The binder covered a mostly hydrophobic surface of the bacterial UPF0145 protein Trad_2069. The site comprised a short helix and loop rich in isoleucine and phenylalanine, a longer helix presenting alanine and lysine, and a strand with accessible backbone groups. All structures and binding outcomes described here were predicted by a computational model, and none was measured in an experiment.

Target sequence: MLGQALKKRETILVTTTPHLEGLRIAAYHGVVSGEAIMGTNIFRDIFAGIRDIVGGRSGAYEKALRKAKAIALREMEEEARRLGANAVISVAIGYENISLRDGSGMLMVCASGTAVTIAY

Starting minibinder (89 residues): GKGIKRYRFRDKGRISTMYLWEDEKGNLRVRLENASPETRKKIEKIEKEFNELKDKMKHPEKMSDDELVMVIEMSIAFNQILKNRVESQ

Predicted structure:
């Protein structure tokens, strides 16, 4: 009970919608974002013959992608908290492929939104 | 291989430098200047794991799903450290 109450006061409400039905936005704190980068380009800069690992197995790739998404969202939420927000609205998740000259690529998972203070 | 790579980055309010290269035995080596103990520990783990998997990374179709996840997680950890790169001229 006590542990849940403490965690609840630290929780950032995250939604893709631009409004929260029945709740008033008391302040707008601006754009917040987070990102996580999947890719072995740093290792390929050093070692010849290391290939891009992004393609291939859907299950393992999906698991890693979900972890990257969670990291990006957490970073966005931490930025919102630092700004004094208790919510992030209009959240969008984006995926960016970055093609490198050696034919390899990186995948970046981005989370963005508008940090706000909701009046309860 | 490809010589020594150098990255400068912000680490706990300081500018740190990471040097990466392939040694004569084909292993990844990392040297850190002015890095936090936390970053040193993370890099040591990555260095060890990379060297265990580097030969398999040349043939990713032969890797297990767990090995693929480990490589991707290792790359994410590296990139999160270097997100605060300081551009050099």
């Amino acid at each position: 009970m006590l542990g849940q109450a403490l965690k609840k006061r630290e929780t950032i409400l995250v939604t893709t919608t631009p409004h929260l039905e029945g709740l008033r936005i008391a302040a707008y704190h601006g754009v917040v974002s987070g990102e996580a980068i999947m890719g072995t380009n740093i290792f390929r800069d050093i070692f010849a013959g290391i290939r891009d690992i992004v393609g291939g197995r859907s299950g393992a790739y999906e698991k890693a992608l979900r972890k990257a998404k969670a990291i990006a969202l957490r970073e966005m939420e931490e930025e919102a908290r630092r700004l004094g927000a208790n919510a992030v609205i209009s959240v969008a998740i984006g995926y960016e492929n970055i093609s490198l000259r050696d034919g390899s690529g990186m995948l970046m998972v981005c989370a963005s939104g508008t940090a706000v203070t909701i009046a309860y | 291989g490809k010589g020594i790579k150098r990255y400068r980055f912000r680490d706990k309010g300081r500018i740190s430098t990471m040097y990466l290269w392939e040694d004569e035995k084909g292993n990844l080596r990392v040297r850190l200047e002015n890095a936090s103990p936390e970053t040193r520990k993370k890099i040591e783990k990555i260095e060890k794991e990379f060297n265990e998997l580097k030969d398999k990374m040349k043939h990713p179709e032969k890797m297990s799903d767990d090995e693929l996840v480990m490589v991707i997680e290792m790359s994410i950890a590296f990139n999160q450290i270097l997100k605060n790169r300081v551009e050099s001229q």

The binder made most of its contacts through its second helix, supported by its first helix, three strands and nearby loops. Each round applied mutations to the incumbent, the best design up to that point. Mutations always refer to binder residues.

## Round 1

Lys58Asp/Asp65Asn/Gln80Glu underperformed the starting design in silico. In the binder's second helix, Asp65 had formed a salt bridge with target Arg57, and Gln80 a hydrogen bond with target Glu75; binder Lys58 had only grazed the target. The variant could not be placed with confidence, but neutralizing one half of a salt bridge and setting a carboxylate beside another were both plausible costs.

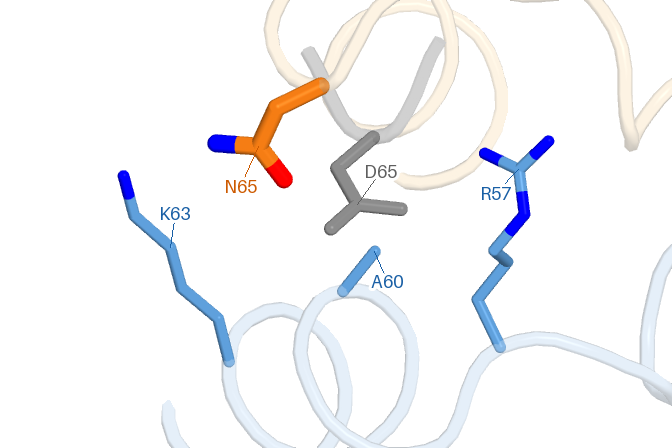
Asp65Asn near target Arg57, Ala60 and Lys63, overlaid on the earlier pose, with the old side chain gray, the new one orange and target residues blue. The close-ups each come from a single predicted structure, whose polar contacts are dashed; a bond that most other predictions lack is treated as absent in the text.

## Round 2

Predicted binding was weaker with Tyr7Ile/Ile76Tyr/Asn79Tyr. Binder Tyr7, on the first strand, had hydrogen bonded to target Asp45. On the second helix, Ile76 had rested against target Met38, and Asn79 had bonded to the backbone of target Ile37. No reliable pose emerged. Isoleucine lacks the hydroxyl for the first bond, and two new aromatic rings may have crowded the target strand.

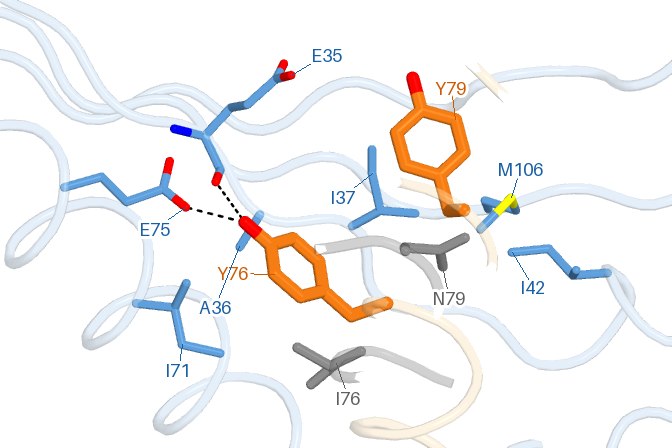
Ile76Tyr/Asn79Tyr near target Glu35, Ile37, Ile71 and Met106.

## Round 3

Met57Leu/Asp65Asn/Gln80Glu produced a large predicted loss and left the binding mode uncertain. It repeated the two polar changes opposite target Arg57 and Glu75 from round 1. Binder Met57, in the first helix, had lain against target Ile50 and Ile53. The steeper decline hinted that branched leucine suited this loop less well than flexible methionine, although the change was not tested alone.

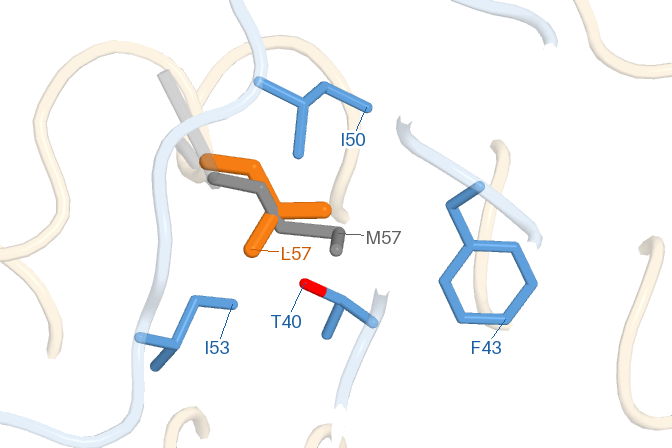
Met57Leu, overlaid on the earlier pose, with target Thr40, Phe43, Ile50 and Ile53.

## Round 4

With Ser75Leu/Ile76Glu, the modelled interface deteriorated sharply. Binder Ser75 had sat close enough to target Gly39 to hydrogen bond with its backbone, which probably left little room for leucine. Glutamate would also have put a charge where binder Ile76 met the nonpolar target Met38. Neither explanation could be checked, since the variant had no dependable pose.

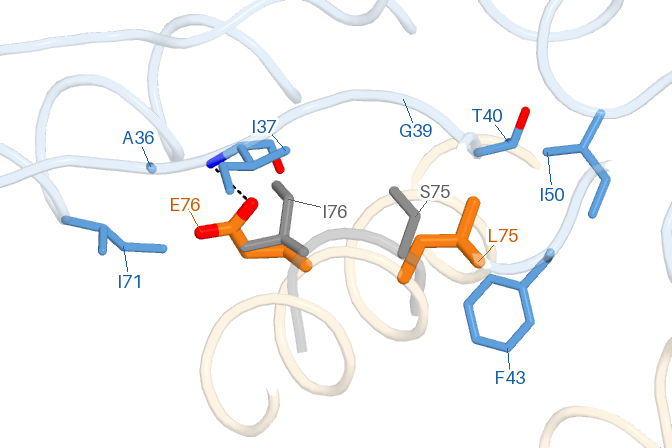
Ser75Leu/Ile76Glu near target Ile37, Gly39, Thr40 and Phe43.

## Round 5

The modelled interaction got weaker with Leu28Trp/Met63Ser/Lys83Phe, and the binder's placement became unclear. Binder Lys83 had formed salt bridges with target Glu35 and Glu75, an acidic pair that phenylalanine cannot complement. The other mutations may have contributed, as binder Leu28 had touched target Phe47 and binder Met63 had made a backbone hydrogen bond to target Arg57.

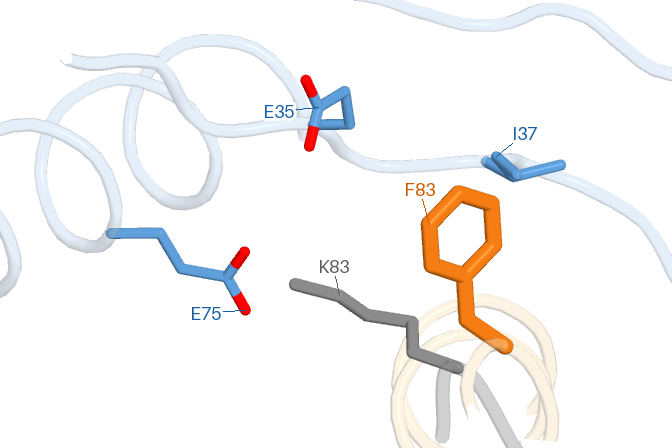
Lys83Phe with target Glu35, Ile37 and Glu75.

## Round 6

Tyr7Phe/Trp21Met/Ile76Arg underperformed by a wide margin in silico, yielding no trustworthy complex. Phenylalanine lacked the hydroxyl with which binder Tyr7 could bond to target Asp45, while binder Trp21 had merely brushed target Ile46. Arginine introduced a long, charged side chain at the hydrophobic contact with target Met38, possibly a mismatch like that of glutamate in round 4.

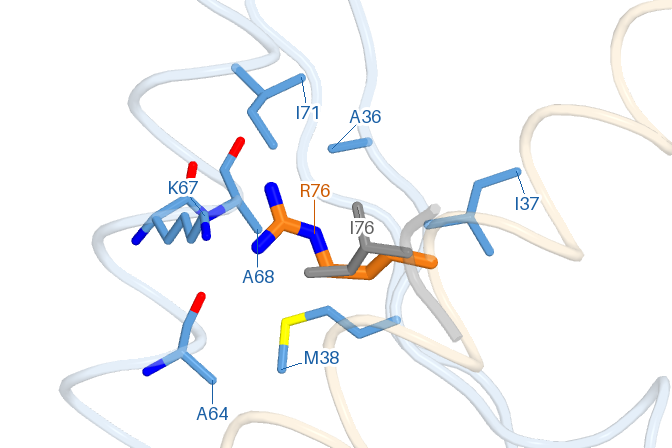
Ile76Arg, overlaid on the earlier pose, with target Met38, Ala64, Lys67 and Ile71.

## Round 7

Ser64Thr/Leu68Trp outperformed the starting design in silico and became the incumbent. Binder Leu68 had contacted target Ile53, Arg57 and Ala60. Tryptophan spread across target Ile53, Gly56, Ala60 and Tyr61 and hydrogen bonded to the Ile53 backbone. Its broad ring and NH donor appeared well suited to this junction of loop and helix. Binder Thr64 also gained a backbone hydrogen bond to target Arg57, so the credit could not be assigned to one mutation.

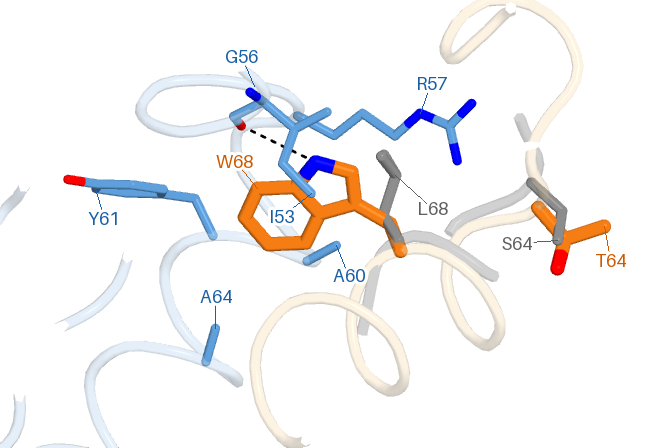
Ser64Thr/Leu68Trp with target Ile53, Gly56, Arg57 and Tyr61.

## Round 8

Leu20Arg/Leu28Phe/Ser75Phe gave a predicted loss against the new incumbent. On the binder's strands, Leu20 had contacted target Ile46, and Leu28 both target Ile46 and Phe47. The new contacts could not be established. Arginine probably suited this oily patch poorly, and phenylalanine may have been too bulky for the place of binder Ser75 against target Gly39.

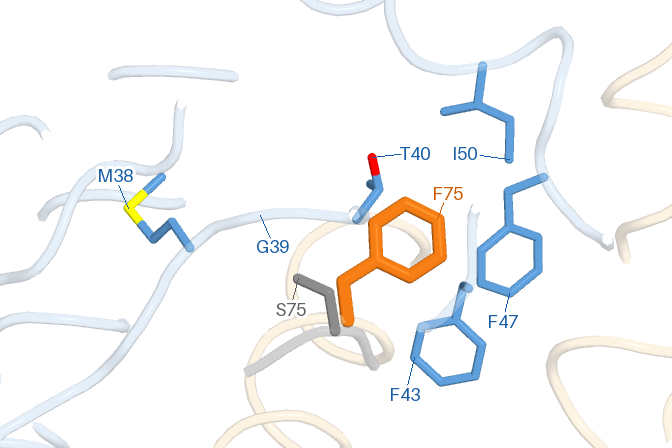
Ser75Phe near target Met38, Gly39, Thr40 and Phe43.

## Round 9

Phe50Ile/Ser75Gly left predicted binding essentially unchanged and was not carried forward. Binder Ile50 retained the contacts of phenylalanine with target Phe43 and Phe47, whereas glycine gave up the hydrogen bond to target Gly39. Elsewhere, binder Asp66 gained a salt bridge with target Lys63, while contacts with target Gly49 and Arg51 disappeared. These exchanges may have offset one another.

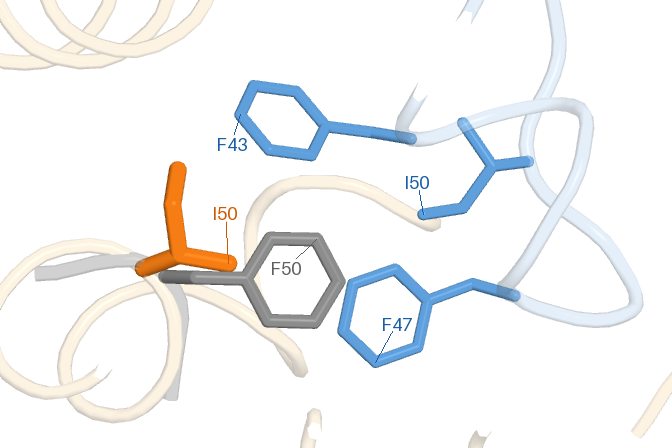
Phe50Ile with target Phe43, Phe47 and Ile50.

## Round 10

The modelled interface deteriorated with Glu22Ile/Met57Ser/Lys62His. Binder residue 22 shifted from target Phe47 to Ile46. Binder Ser57 touched target Phe47 but lost methionine's contacts with target Ile50 and Arg51, and binder residue 62 made no lasting contact in either form. Neighbouring contacts with target Gly49 and Arg51 also vanished, suggesting poorer coverage of that loop.

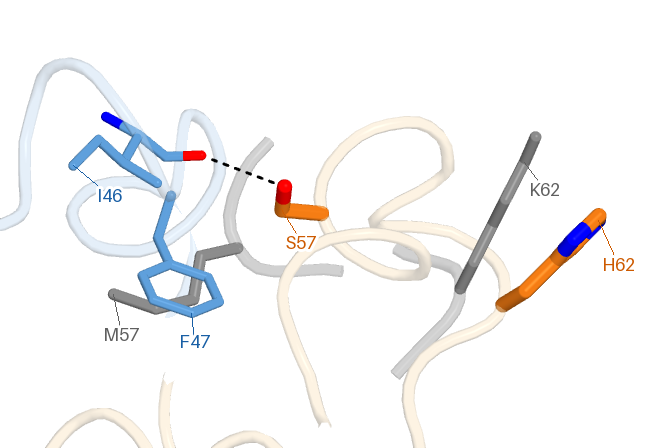
Met57Ser/Lys62His with target Ile46 and Phe47, the old binder overlaid on the new pose.

## Round 11

Ser16Ala/Ile72His/Ser75Gly produced a large predicted gain, and all three mutations were kept. Binder Ile72 had contacted target Met38, Ile53 and Ala64; histidine retained Ala64 and reached the aromatic target Tyr61. Binder Gly75 only skimmed the target around Gly39, and binder residue 16 had no steady contact before or after. Glycine may have let the helix settle while histidine engaged the tyrosine. However, Ser75Gly had also been part of the neutral round 9, so its own effect remained unresolved.

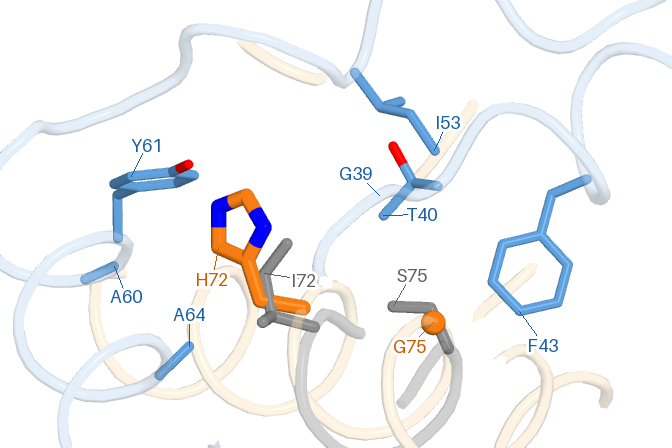
Ile72His/Ser75Gly with target Gly39, Thr40, Tyr61 and Ala64.

## Round 12

Predicted binding was much weaker with Met57Leu/Gly75Asn. Leucine preserved the contact with target Ile50, and asparagine added hydrogen bonds to the backbone of target Thr40 and Ile42, so the contacts did not explain the result. Accommodating an amide in a tight space may have cost more than the bonds returned, but Met57Leu had also featured in the large loss of round 3.

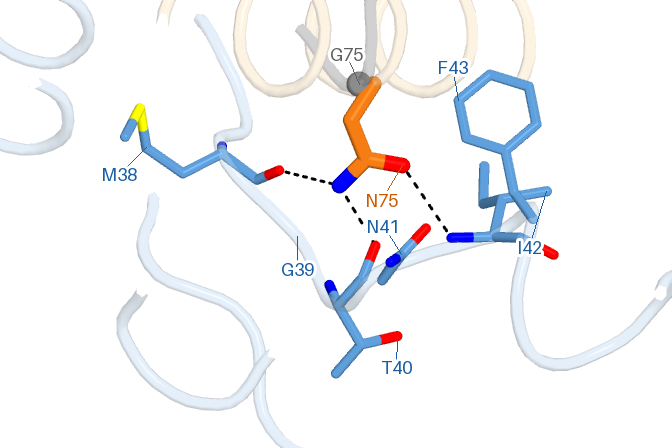
Gly75Asn with target Gly39, Thr40, Asn41 and Ile42.

## Round 13

Gly1Arg/Glu61Trp/Gln80Val markedly underperformed the incumbent in silico and gave no well-defined complex. Binder Gly1 and Glu61 had been peripheral loop residues. Binder Gln80, in contrast, had hydrogen bonded to target Glu75 and to the backbone of target Glu35 and Ile37. A valine side chain can make none of these bonds, making it the likeliest cause.

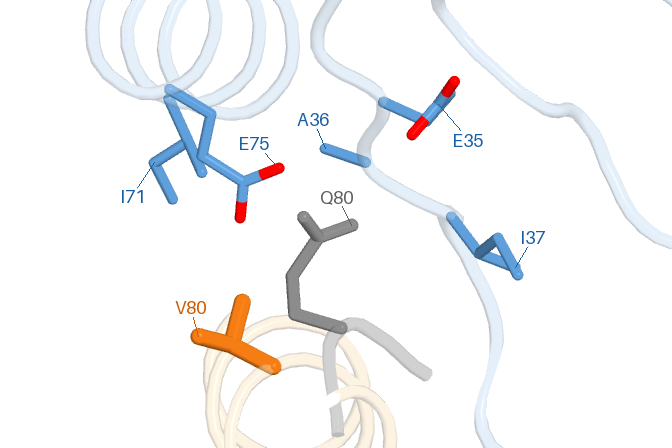
Gln80Val with target Glu35, Ala36, Ile37 and Glu75.

## Round 14

Met74Tyr/Asn79Lys/Gln80Lys made the modelled interaction far weaker. Binder Met74 had leaned on target Phe43, and binder Asn79 had bonded to the backbone of target Ile37 and Gly39, alongside the bonds from binder Gln80. The variant's position was uncertain. Amides both donate and accept hydrogen bonds, whereas lysine side chains only donate, so the pairing with the target backbone was probably disrupted.

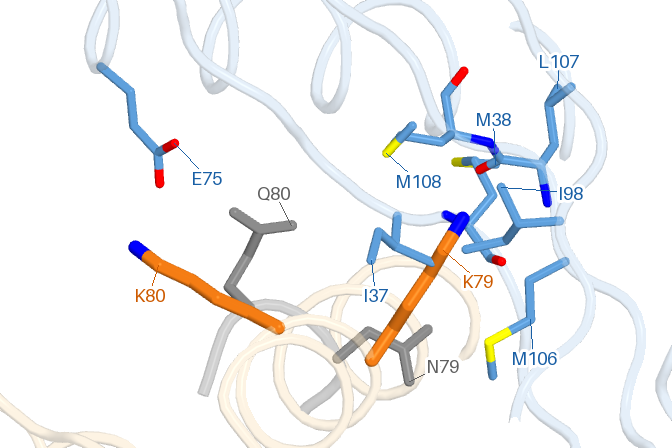
Asn79Lys/Gln80Lys, overlaid on the earlier pose, with target Ile37, Met38, Glu75 and Met106.

## Round 15

A predicted loss followed Trp68Leu/Val69Leu/His72Ile, which restored two starting residues. Binder Leu68 kept target Ile53 and Arg57 but lost Gly56 and Ala60, and binder Ile72 exchanged target Tyr61 for Val54. Binder Leu69 reached target Lys63, Ala64 and Lys67. The result was consistent with a benefit from the rings at binder positions 68 and 72, without separating their contributions.

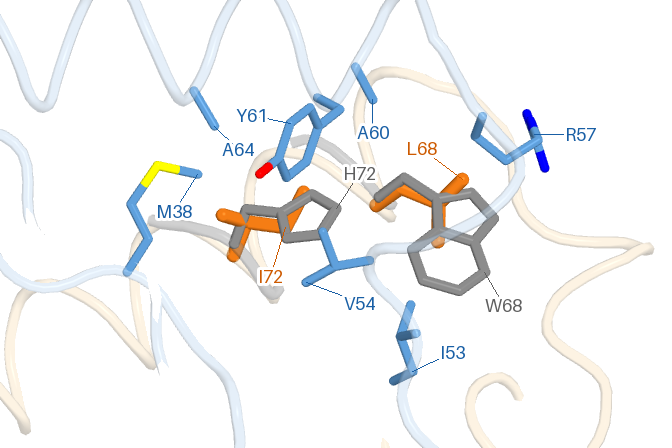
Trp68Leu/His72Ile with target Ile53, Val54, Arg57 and Tyr61.

## Round 16

The modelled interface improved with Phe50Ile/Val69Leu/Phe78Leu, which became the incumbent. Binder Val69 had touched target Ala60 and Lys63, whereas the longer leucine lay along target Lys63, Ala64 and Lys67, presumably using the lysines' nonpolar stems. Binder Ile50 and Leu78 kept the partners of the phenylalanines they replaced, including target Phe43, which also gained contacts with binder Met57 and Val71. Smaller side chains may have allowed closer packing around that ring, though no mutation was isolated.

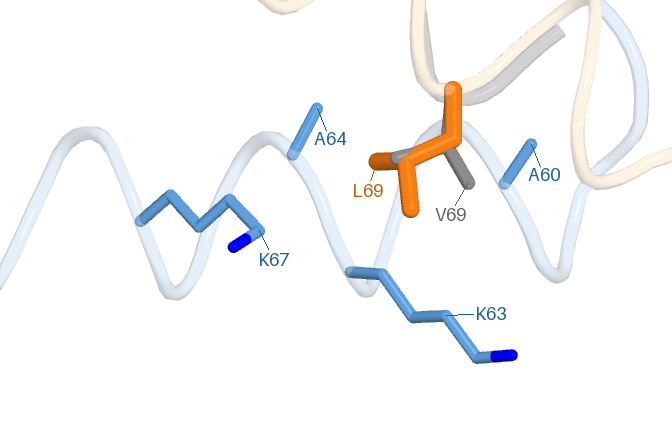
Val69Leu with target Ala60, Lys63, Ala64 and Lys67.

## Round 17

Glu22Val/Ile76Arg/Asn79Leu led to a large predicted loss, with no credible placement of the binder. Binder Glu22 had hydrogen bonded to the backbone of target Ala48, and binder Asn79 to that of target Ile37 and Gly39. Nonpolar side chains could not supply such bonds. As in round 6, arginine may also have been a poor match for target Met38.

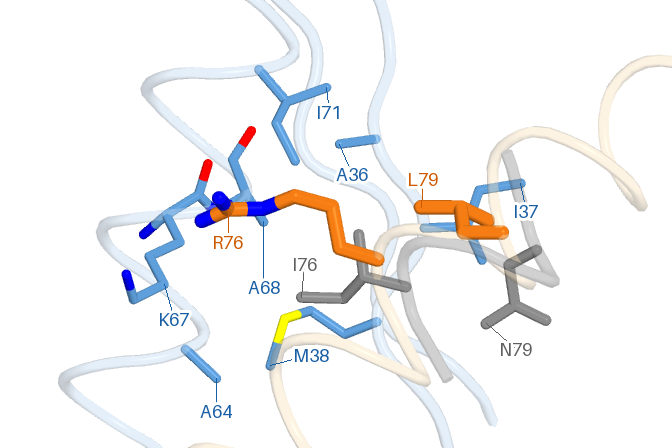
Ile76Arg/Asn79Leu, overlaid on the earlier pose, with target Ile37, Met38, Ala64 and Ile71.

## Final design and target preferences

The round 16 design was the best overall. It had a confidently modelled interface and far outperformed the start in silico, carrying Ser16Ala/Phe50Ile/Ser64Thr/Leu68Trp/Val69Leu/Ile72His/Ser75Gly/Phe78Leu.

Final sequence: GKGIKRYRFRDKGRIATMYLWEDEKGNLRVRLENASPETRKKIEKIEKEINELKDKMKHPEKMTDDEWLMVHEMGIALNQILKNRVESQ

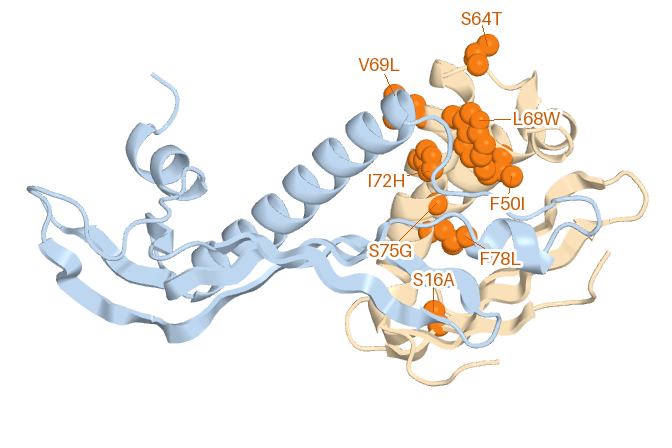
The final complex, with the target pale blue, the binder pale orange and side chains that differ from the start shown as orange spheres.

Because mutations always came in groups, preferences at single positions remained inferences. At the beginning of the binder's second helix, the predictions favored Trp68 against target Ile53 and Gly56, Leu69 along the target's longer helix, and His72 beside target Tyr61. Further along, they favored a very small residue at binder position 75 and nonpolar Ile76 against target Met38. The target's hydrophobic Ile42, Phe43, Ile46 and Phe47 were best covered by binder Leu20, Leu28, Ile50, Met57, Met74 and Leu78, with no need for aromatic rings at positions 50 and 78.

The predictions also favored keeping the polar anchors. Binder Asn79 and Gln80 supplied amides to the target backbone, while binder Asp65 paired with target Arg57 and binder Lys83 with target Glu35 and Glu75. The changes to avoid, judging from the predicted losses, were replacing those anchors or binder Met57, placing charge at binder positions 20 or 76, and putting anything larger than serine at binder position 75.